# Side-chain swaps in an antibody Fv against EspC

The target is the excreted virulence factor EspC.

Target sequence: MLEEKLDTLSQMMAQHMARPFPPGFRGLNIEDEDMVMLDADAYGWATRVLKGPLSAQYRSGLAQLTLACERVLPAIDDQYAAQYYEHVHDMVVLAAEIESLREK

Starting Fv: VH: EVQLVQSGAEVKKPGESLRISCKGSGYTSTNYYISWVRQMPGKGLEWMGRIYLGDSDTNYSPSFQGHVTLSADKSISTAYLQWSSLKASDTAIYYCARGEVGAIERLRSWGQGTLVTVSS VL: DIQMTQSPSSLSASVGDRVTITCRASQSFPDQLNWYQQKPGKAPKLLIYATSILLSGVPSRFSGRLSGTDFTLTISSLQPEDFATYYCQQDFDDVITFGQGTKVEIK

Computed backbone of the complex, before any changes:
């Protein structure tokens, strides 16, 4: 179950890396989130989760990222960007599920 | 406005102890790491380590582990860098820097630097 | 230990020149490198994060990219205020490493 989730996260990371970053989103803020940093931080957290358990402070950071994704998604008007950040959100949610299992 | 204000310049002799400080304002300090960066005269930047002000969790550079101590007083939003016994080779400018809340450390806000001179 | 090999150590160029600084990481991670500018007597200043993303307020003449294993910082048209030392920086496994720096001198 944990290993299956890790494999899924790895596949989602590869899919994410294959998608071009949305045009016009460099430097854009939505709901007070820097959209390019939201993307970069999602990648950074997912990479760390694939390598091993996060510390408690990093788990808190991952939880904050999850909430940030939830705030920005309804405000994204561009169809491609919405799909892009939906994938980002799904990656972050799965990463958080993996970390929840590791806390047990 | 995020500000990091460091303690003033120090002139010390080898063997003496020293603690320098970095006080943050304009943000919730307990949610951030503070990094310390050494710059020896005429040389580049060297990351020494960081401390999370919320619980004093620390990460040291392998090069500095055992040579310095990082600590914090979260009630006054202050991080500290400390030596128990200074060497002449500790002569440098020491910067504190605040990271961001996120997975990839980037040092966006920097203190003004503290010059430490260690000489006989 | 992770090393950042930055080249050149120094360079001299004229105003308007295209300048390229290269940083090679001992381990390659896509899009995970930062660039800083430091002027004499001043603290470093973050210019670029995650390889290619400019901080707000950084002039568009600055750019970053990854090609193979080489991260590059490019100044498309060097200005007098770009006289500074530039450092790359990597965050790998909770250890932060800087390159040795590249001093850019304006002729």
């Amino acid at each position: 179950m944990l290993e299956e989730k890790l494999d899924t996260l790895s596949q989602m990371m590869a899919q994410h890396m294959a998608r071009p970053f949305p045009p016009g989103f460099r430097g854009l803020n939505i709901e007070d989130e820097d959209m390019v940093m939201l993307d970069a931080d999602a990648y950074g957290w997912a990479t760390r989760v694939l390598k091993g358990p996060l510390s408690a402070q990093y788990r808190s950071g991952l939880a904050q990222l999850t909430l940030a994704c939830e705030r920005v998604l309804p405000a994204i008007d561009d169809q491609y960007a919405a799909q892009y950040y939906e994938h980002v959100h799904d990656m972050v949610v799965l990463a958080a599920e993996i970390e929840s299992l590791r806390e047990k | 406005e995020v500000q990091l204000v460091q303690s003033g310049a120090e002139v010390k002799k080898p063997g003496e102890s020293l603690r320098i400080s970095c006080k943050g304002s304009g943000y919730t300090s307990t949610n951030y790491y503070i990094s310390w960066v050494r710059q020896m005269p005429g040389k580049g930047l060297e990351w020494m380590g960081r401390i999370y002000l919320g619980d004093s969790d620390t990460n040291y550079s392998p090069s500095f582990q055992g040579h310095v101590t990082l600590s914090a007083d979260k009630s006054i939003s202050t991080a500290y860098l400390q030596w128990s016994s200074l060497k002449a080779s500790d002569t440098a400018i020491y910067y504190c820097a605040r990271g961001e809340v996120g997975a990839i450390e980037r040092l966006r806000s920097w203190g003004q630097g503290t010059l430490v001179t260690v000489s006989s | 230990d992770i090393q950042m090999t930055q080249s050149p150590s120094s360079l001299s160029a004229s105003v308007g020149d295209r300048v390229t600084i290269t940083c090679r990481a001992s381990q390659s991670f896509p899009d995970q490198l930062n660039w800083y500018q430091q002027k004499p007597g001043k603290a470093p200043k973050l210019l670029i994060y995650a390889t290619s993303i400019l901080l707000s307020g950084v002039p568009s003449r600055f750019s970053g990219r990854l090609s193979g294993t080489d991260f590059t910082l490019t100044i498309s048209s060097l200005q007098p205020e770009d006289f500074a030392t530039y450092y790359c920086q990597q965050d790998f496994d909770d250890v932060i490493t800087f390159g040795q720096g590249t001093k850019v001198e304006i002729k």

All structures and binding outcomes here are predicted from modeled complexes rather than measured.

## H:V101→I

After H:V101→I, predicted affinity is higher. (H: and L: mark the antibody chains, each numbered sequentially; unprefixed residues are the target's.) In CDR-H3, valine grazes D41 and isoleucine grazes W45, which explains little. The benefit may be indirect, since H:I104 now packs on M37 and H:R106 forms a salt bridge with D34. This variant becomes the parent, the best design so far.

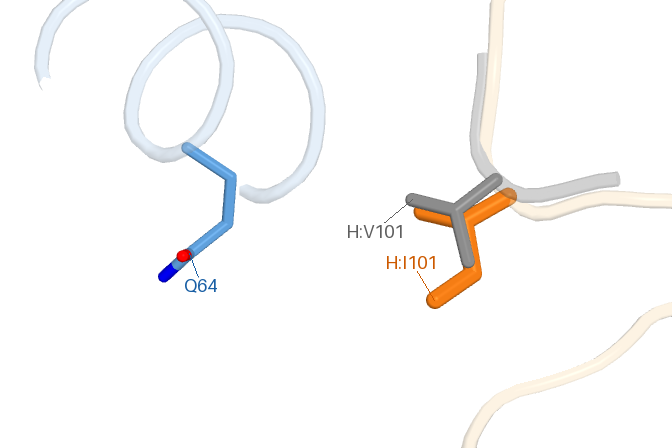
H:V101→I near Q64, with the old side chain gray, the new one orange and the target blue. Here and below, any dashes link polar atoms that lie close in one sampled model; a bond that most other predictions lack is treated as absent in the text.

## H:Y33→E

What H:Y33→E produces is much weaker predicted binding. The CDR-H1 tyrosine hydrogen-bonds to Q57 and packs on Q57 and Y58, whereas the variant cannot be placed reliably. A charged carboxylate probably suits this uncharged patch poorly. The parent stands.

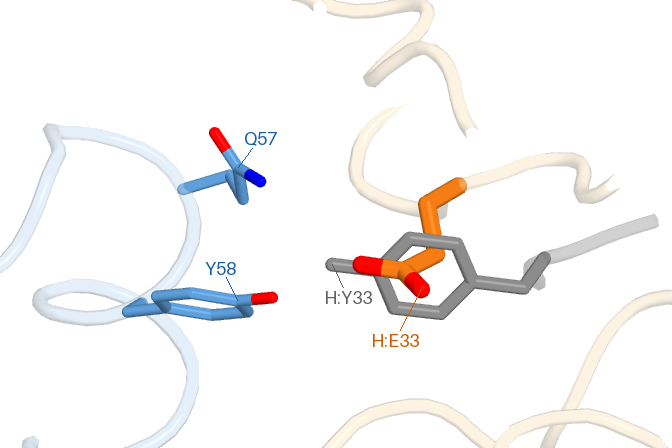
H:Y33→E with Q57 and Y58.

## H:G102→S/L:Q32→F

The model estimates that H:G102→S/L:Q32→F boosts binding. Glycine in CDR-H3 only brushes D41 and W45, while serine hydrogen-bonds to D41. In CDR-L1, phenylalanine packs on A40 as glutamine does, but offers a more nonpolar surface. H:D55 also gains a hydrogen bond to Q57. Either swap could be responsible, and both are carried forward.

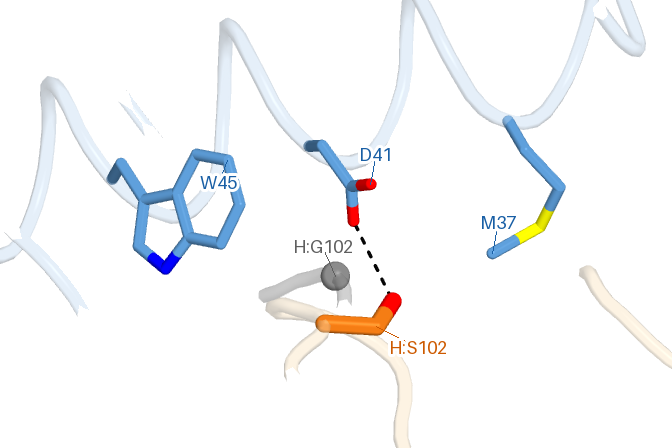
H:G102→S with M37, D41 and W45.

## L:Y49→D/L:I53→M

Variant L:Y49→D/L:I53→M behaves in the model as a severely compromised binder, with no dependable placement. The framework tyrosine hydrogen-bonds to D34 and packs on M37, and the CDR-L2 isoleucine rests on R26 and V36. Aspartate plausibly removes packing and repels D34, though methionine may share the blame. Neither is kept.

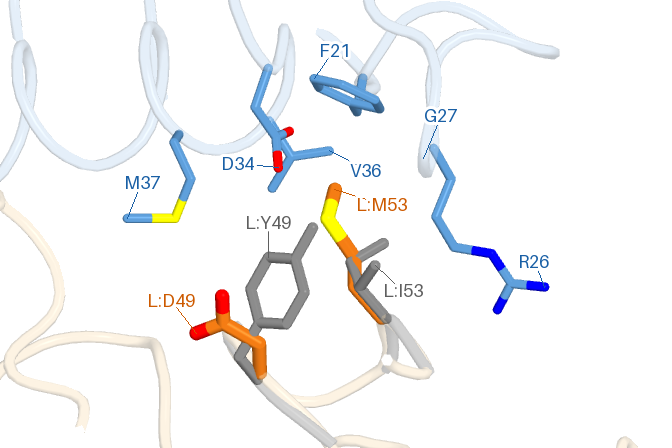
L:Y49→D/L:I53→M overlaid on the parent's pose, with F21, R26, G27, D34, V36 and M37.

## H:S102→Y

The expectation is that H:S102→Y greatly weakens binding. The serine's hydrogen bond to D41 gives way to a complex with no trustworthy arrangement. A bulky ring may be hard to accommodate at this point in CDR-H3, and serine stays.

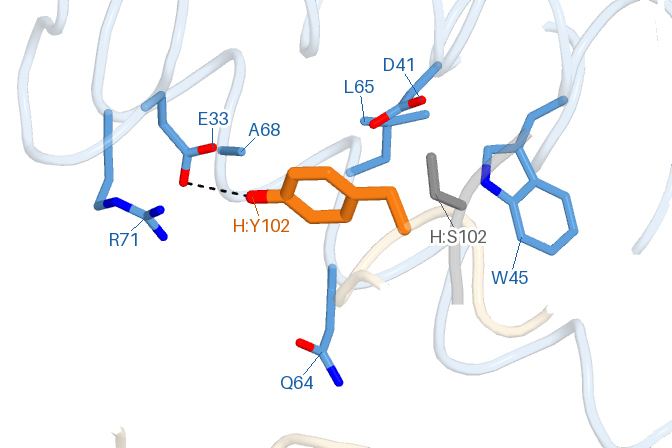
H:S102→Y with E33, D41, W45, Q64, L65, A68 and R71.

## L:D93→P/L:D94→E

L:D93→P/L:D94→E merits a look because it is predicted to impair binding. These CDR-L3 aspartates form salt bridges with K51 and R48, respectively, and L:D94 also hydrogen-bonds to Y58. Proline makes no lasting contact, glutamate merely skims R48, and L:D91 loses its own bridge to R48. Retaining a negative charge at L:94 appears insufficient in this altered loop. The parent is unchanged.

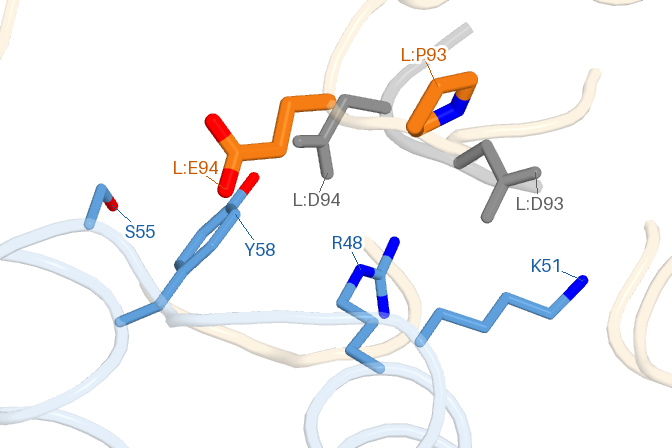
L:D93→P/L:D94→E with R48, K51, S55 and Y58.

## L:A50→P/L:S52→T

After L:A50→P/L:S52→T, computed affinity is far lower. In the parent's CDR-L2, alanine lightly touches V36 and L:S52 makes a backbone hydrogen bond with R26. The variant finds no convincing binding position, perhaps because proline or the branched threonine distorts this short turn. Both swaps are dropped.

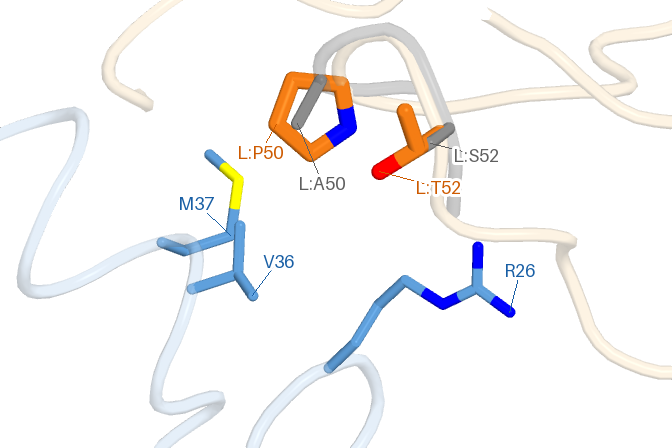
L:A50→P/L:S52→T overlaid on the parent's pose, with R26, V36 and M37.

## H:Y33→F/H:I104→F

What H:Y33→F/H:I104→F yields is tighter predicted binding. H:Y33 by now only brushes Q57 and Y58, whereas phenylalanine packs on Q57. In CDR-H3, H:I104 packs on A40, and its replacement covers A40, Y43 and G44. Small alanine and glycine residues plausibly leave room for a ring against the helix.

The binder also shifts. H:N31 and H:D57 gain hydrogen bonds to Q64 and Q57, and H:R106 bridges to D41, while H:S102 loses its bond to D41. The swaps cannot be credited separately, and both enter the parent.

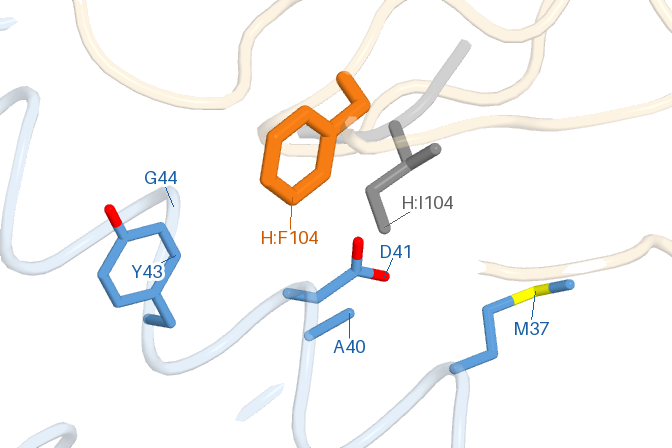
H:I104→F with M37, A40, D41, Y43 and G44.

## L:D91→T/L:F92→Y

The model estimates that L:D91→T/L:F92→Y boosts binding greatly. Threonine gives up the salt bridge with R48 but preserves the backbone hydrogen bond. Tyrosine, like phenylalanine, packs on K51 and makes a backbone hydrogen bond with it. These CDR-L3 contacts do not explain so large a gain. Distant adjustments may contribute, as H:N31 bonds to S60 and H:I101 packs on G61. Both swaps are adopted.

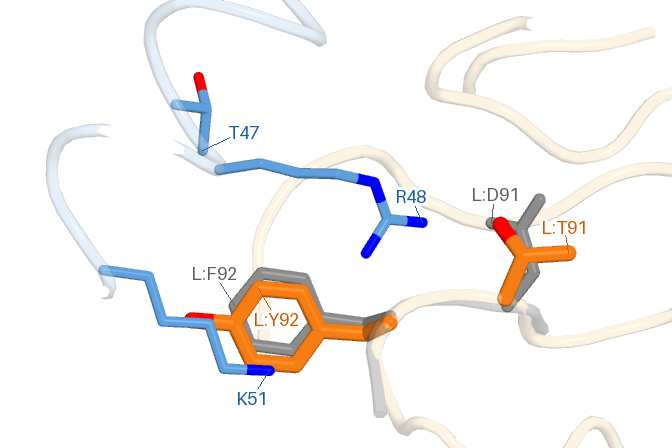
L:D91→T/L:F92→Y with T47, R48 and K51.

## H:E105→W/H:R108→Y

Variant H:E105→W/H:R108→Y is modeled as a much poorer binder. In CDR-H3, glutamate both packs on and hydrogen-bonds to Y58, while tryptophan keeps only the packing. Arginine lies against M37, which tyrosine hardly reaches. The rings seem to replace neither the polar bond nor the long arginine chain, and the parent is retained.

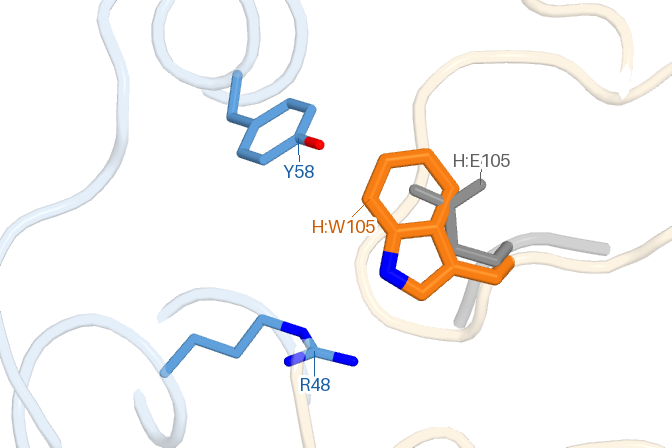
H:E105→W with R48 and Y58.

## H:S102→Y/L:Y92→Q

The forecast is that H:S102→Y/L:Y92→Q sharply weakens binding. Where serine makes only glancing contacts, tyrosine hydrogen-bonds to the target's E33 and packs on D41, G61, Q64 and L65. However, the binder moves, losing hydrogen bonds to S60 and Q57, and L:Q92 abandons the hold on K51. Either swap may be costly, although H:Y102 also fares badly alone. Neither is kept.

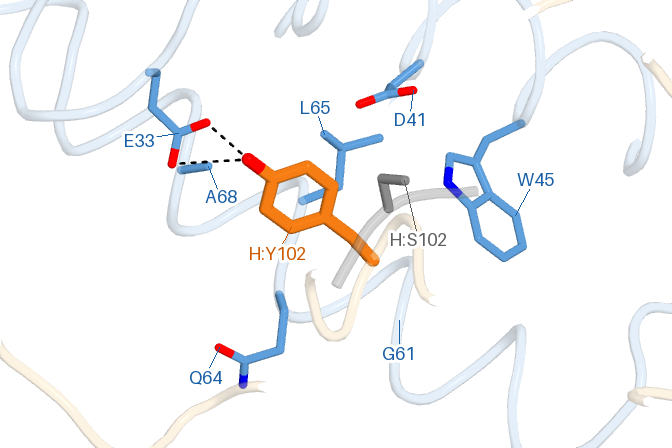
H:S102→Y with the parent overlaid on the new pose, showing the target's E33, D41, W45, G61, Q64, L65 and A68.

## L:P30→F/L:F32→P

L:P30→F/L:F32→P deserves attention because it is predicted to impair binding severely. In the parent, L:P30 grazes Y43 and T47, and L:F32 lies across G44, T47 and R48. With the two exchanged, neither holds a contact, and L:D31 loses its packing and hydrogen bond with Y43. Moving the proline probably reshapes CDR-L1 as well as removing a well-placed ring. The parent stands.

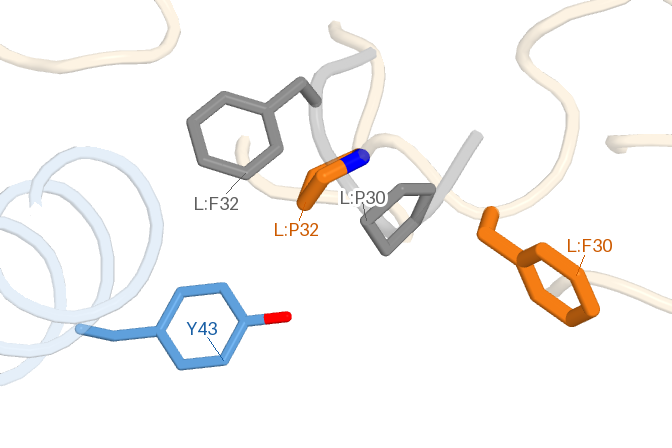
L:P30→F/L:F32→P near Y43, with the parent overlaid on the new pose.

## H:I101→V/H:F104→I

After H:I101→V/H:F104→I, which restores two starting residues, expected affinity is much lower. H:I101 packs on W45, Q57, Y58 and G61, but valine reaches only Y58. Isoleucine at H:104 keeps G44 but loses A40 and Y43, and H:E105 disengages from Y58. The smaller pair seems to underfill the interface, so the larger pair stays.

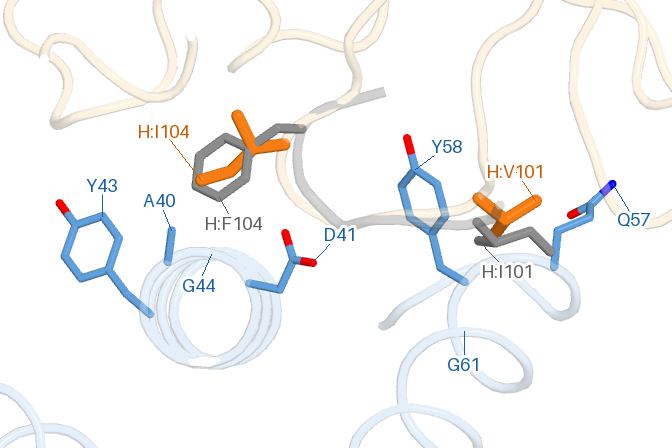
H:I101→V/H:F104→I with A40, D41, Y43, G44, Q57, Y58 and G61.

## H:E105→R/L:D31→W

What H:E105→R/L:D31→W produces is far weaker computed binding. Arginine keeps the hydrogen bond and packing with Y58 but brings a positive charge close to R48, which likely repels it. Tryptophan packs on A40 and Y43 but lacks aspartate's hydrogen bond to Y43, and H:F104 loses its contact there. Both swaps are set aside.

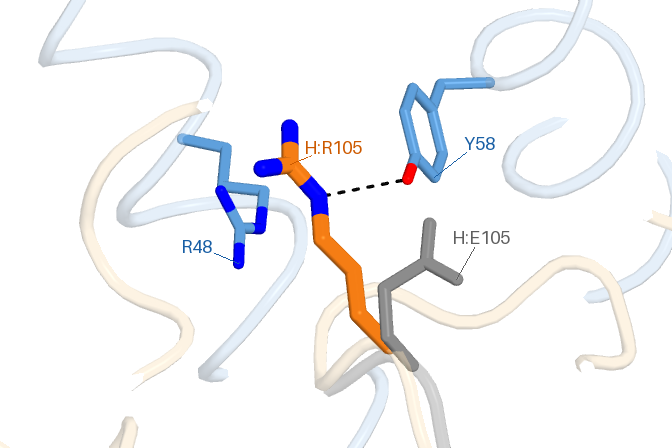
H:E105→R with R48 and Y58.

## L:L55→M

The model estimates that L:L55→M leaves binding essentially unchanged. Leucine in CDR-L2 just reaches M37, and methionine packs against it. The extra contact may add little because other binder residues already cover M37. Leucine stays.

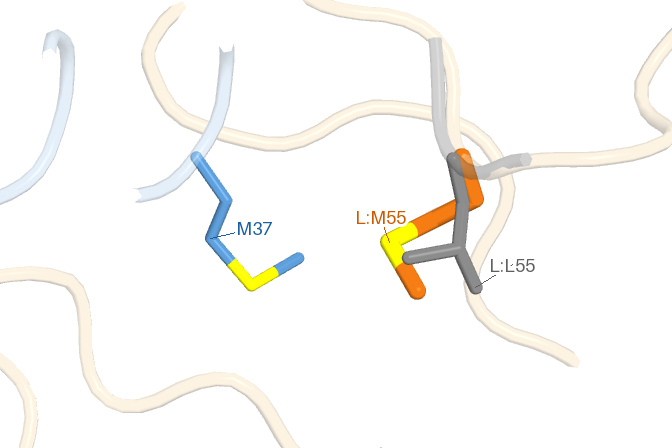
L:L55→M with M37.

## H:F33→Q/H:I101→L

Variant H:F33→Q/H:I101→L is predicted to bind about as well as the parent. Glutamine only brushes Q57, where phenylalanine packs, and leucine retains G61 but not W45, Q57 or Y58. Hydrogen bonds to S60 and Q57 also disappear. The contacts do not explain why these losses are tolerated, and the parent is kept.

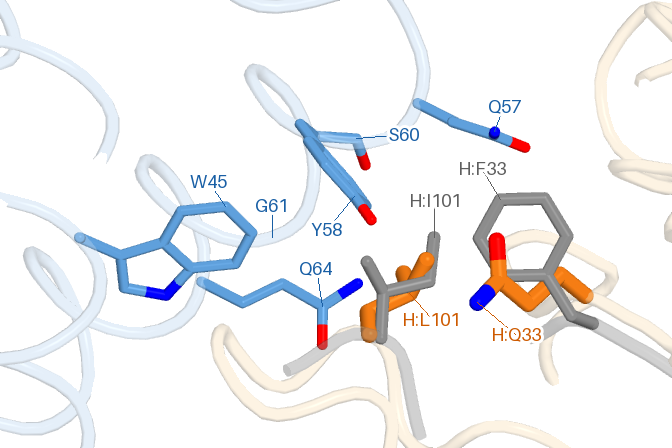
H:F33→Q/H:I101→L with W45, Q57, Y58, S60, G61 and Q64.

## The resulting design and what EspC favors

The best design carries H:Y33→F/H:V101→I/H:G102→S/H:I104→F and L:Q32→F/L:D91→T/L:F92→Y. It is predicted to bind far better than the starting Fv, with a confidently modeled interface.

Final Fv: VH: EVQLVQSGAEVKKPGESLRISCKGSGYTSTNYFISWVRQMPGKGLEWMGRIYLGDSDTNYSPSFQGHVTLSADKSISTAYLQWSSLKASDTAIYYCARGEISAFERLRSWGQGTLVTVSS VL: DIQMTQSPSSLSASVGDRVTITCRASQSFPDFLNWYQQKPGKAPKLLIYATSILLSGVPSRFSGRLSGTDFTLTISSLQPEDFATYYCQQTYDDVITFGQGTKVEIK

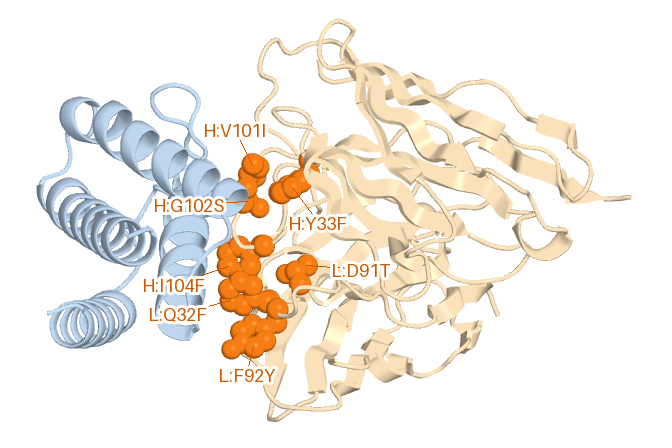
The final complex, with the target pale blue, the binder pale orange and the changed side chains as orange spheres.

The predictions favor aromatic rings along the helical face from A40 to K51: H:F104 over A40, Y43 and G44, L:F32 over G44, T47 and R48, and L:Y92 against K51. Near W45, Y58 and G61, they favor an aliphatic residue larger than valine at H:101, with a small neighbor at H:102. At H:33, beside Q57, uncharged residues are tolerated and a ring appears optional.

Polar partners complete the favored interface: H:E105 for Y58, L:D31 for Y43, H:R106 for D41, H:D55 and H:D57 for Q57, and H:N31 for S60 and Q64. R48 is held by backbone hydrogen bonds involving H:A103 and L:T91 and does not appear to need an acid at L:91. L:Y49, L:I53 and H:R108 cover the V36–M37 patch.

The clearest swaps to avoid are glutamate at H:33 and tyrosine at H:102, each unfavorable alone. Paired swaps also argue, less directly, against an acid facing D34, a positive charge beside R48, tryptophan at H:105 and new prolines in the light-chain loops.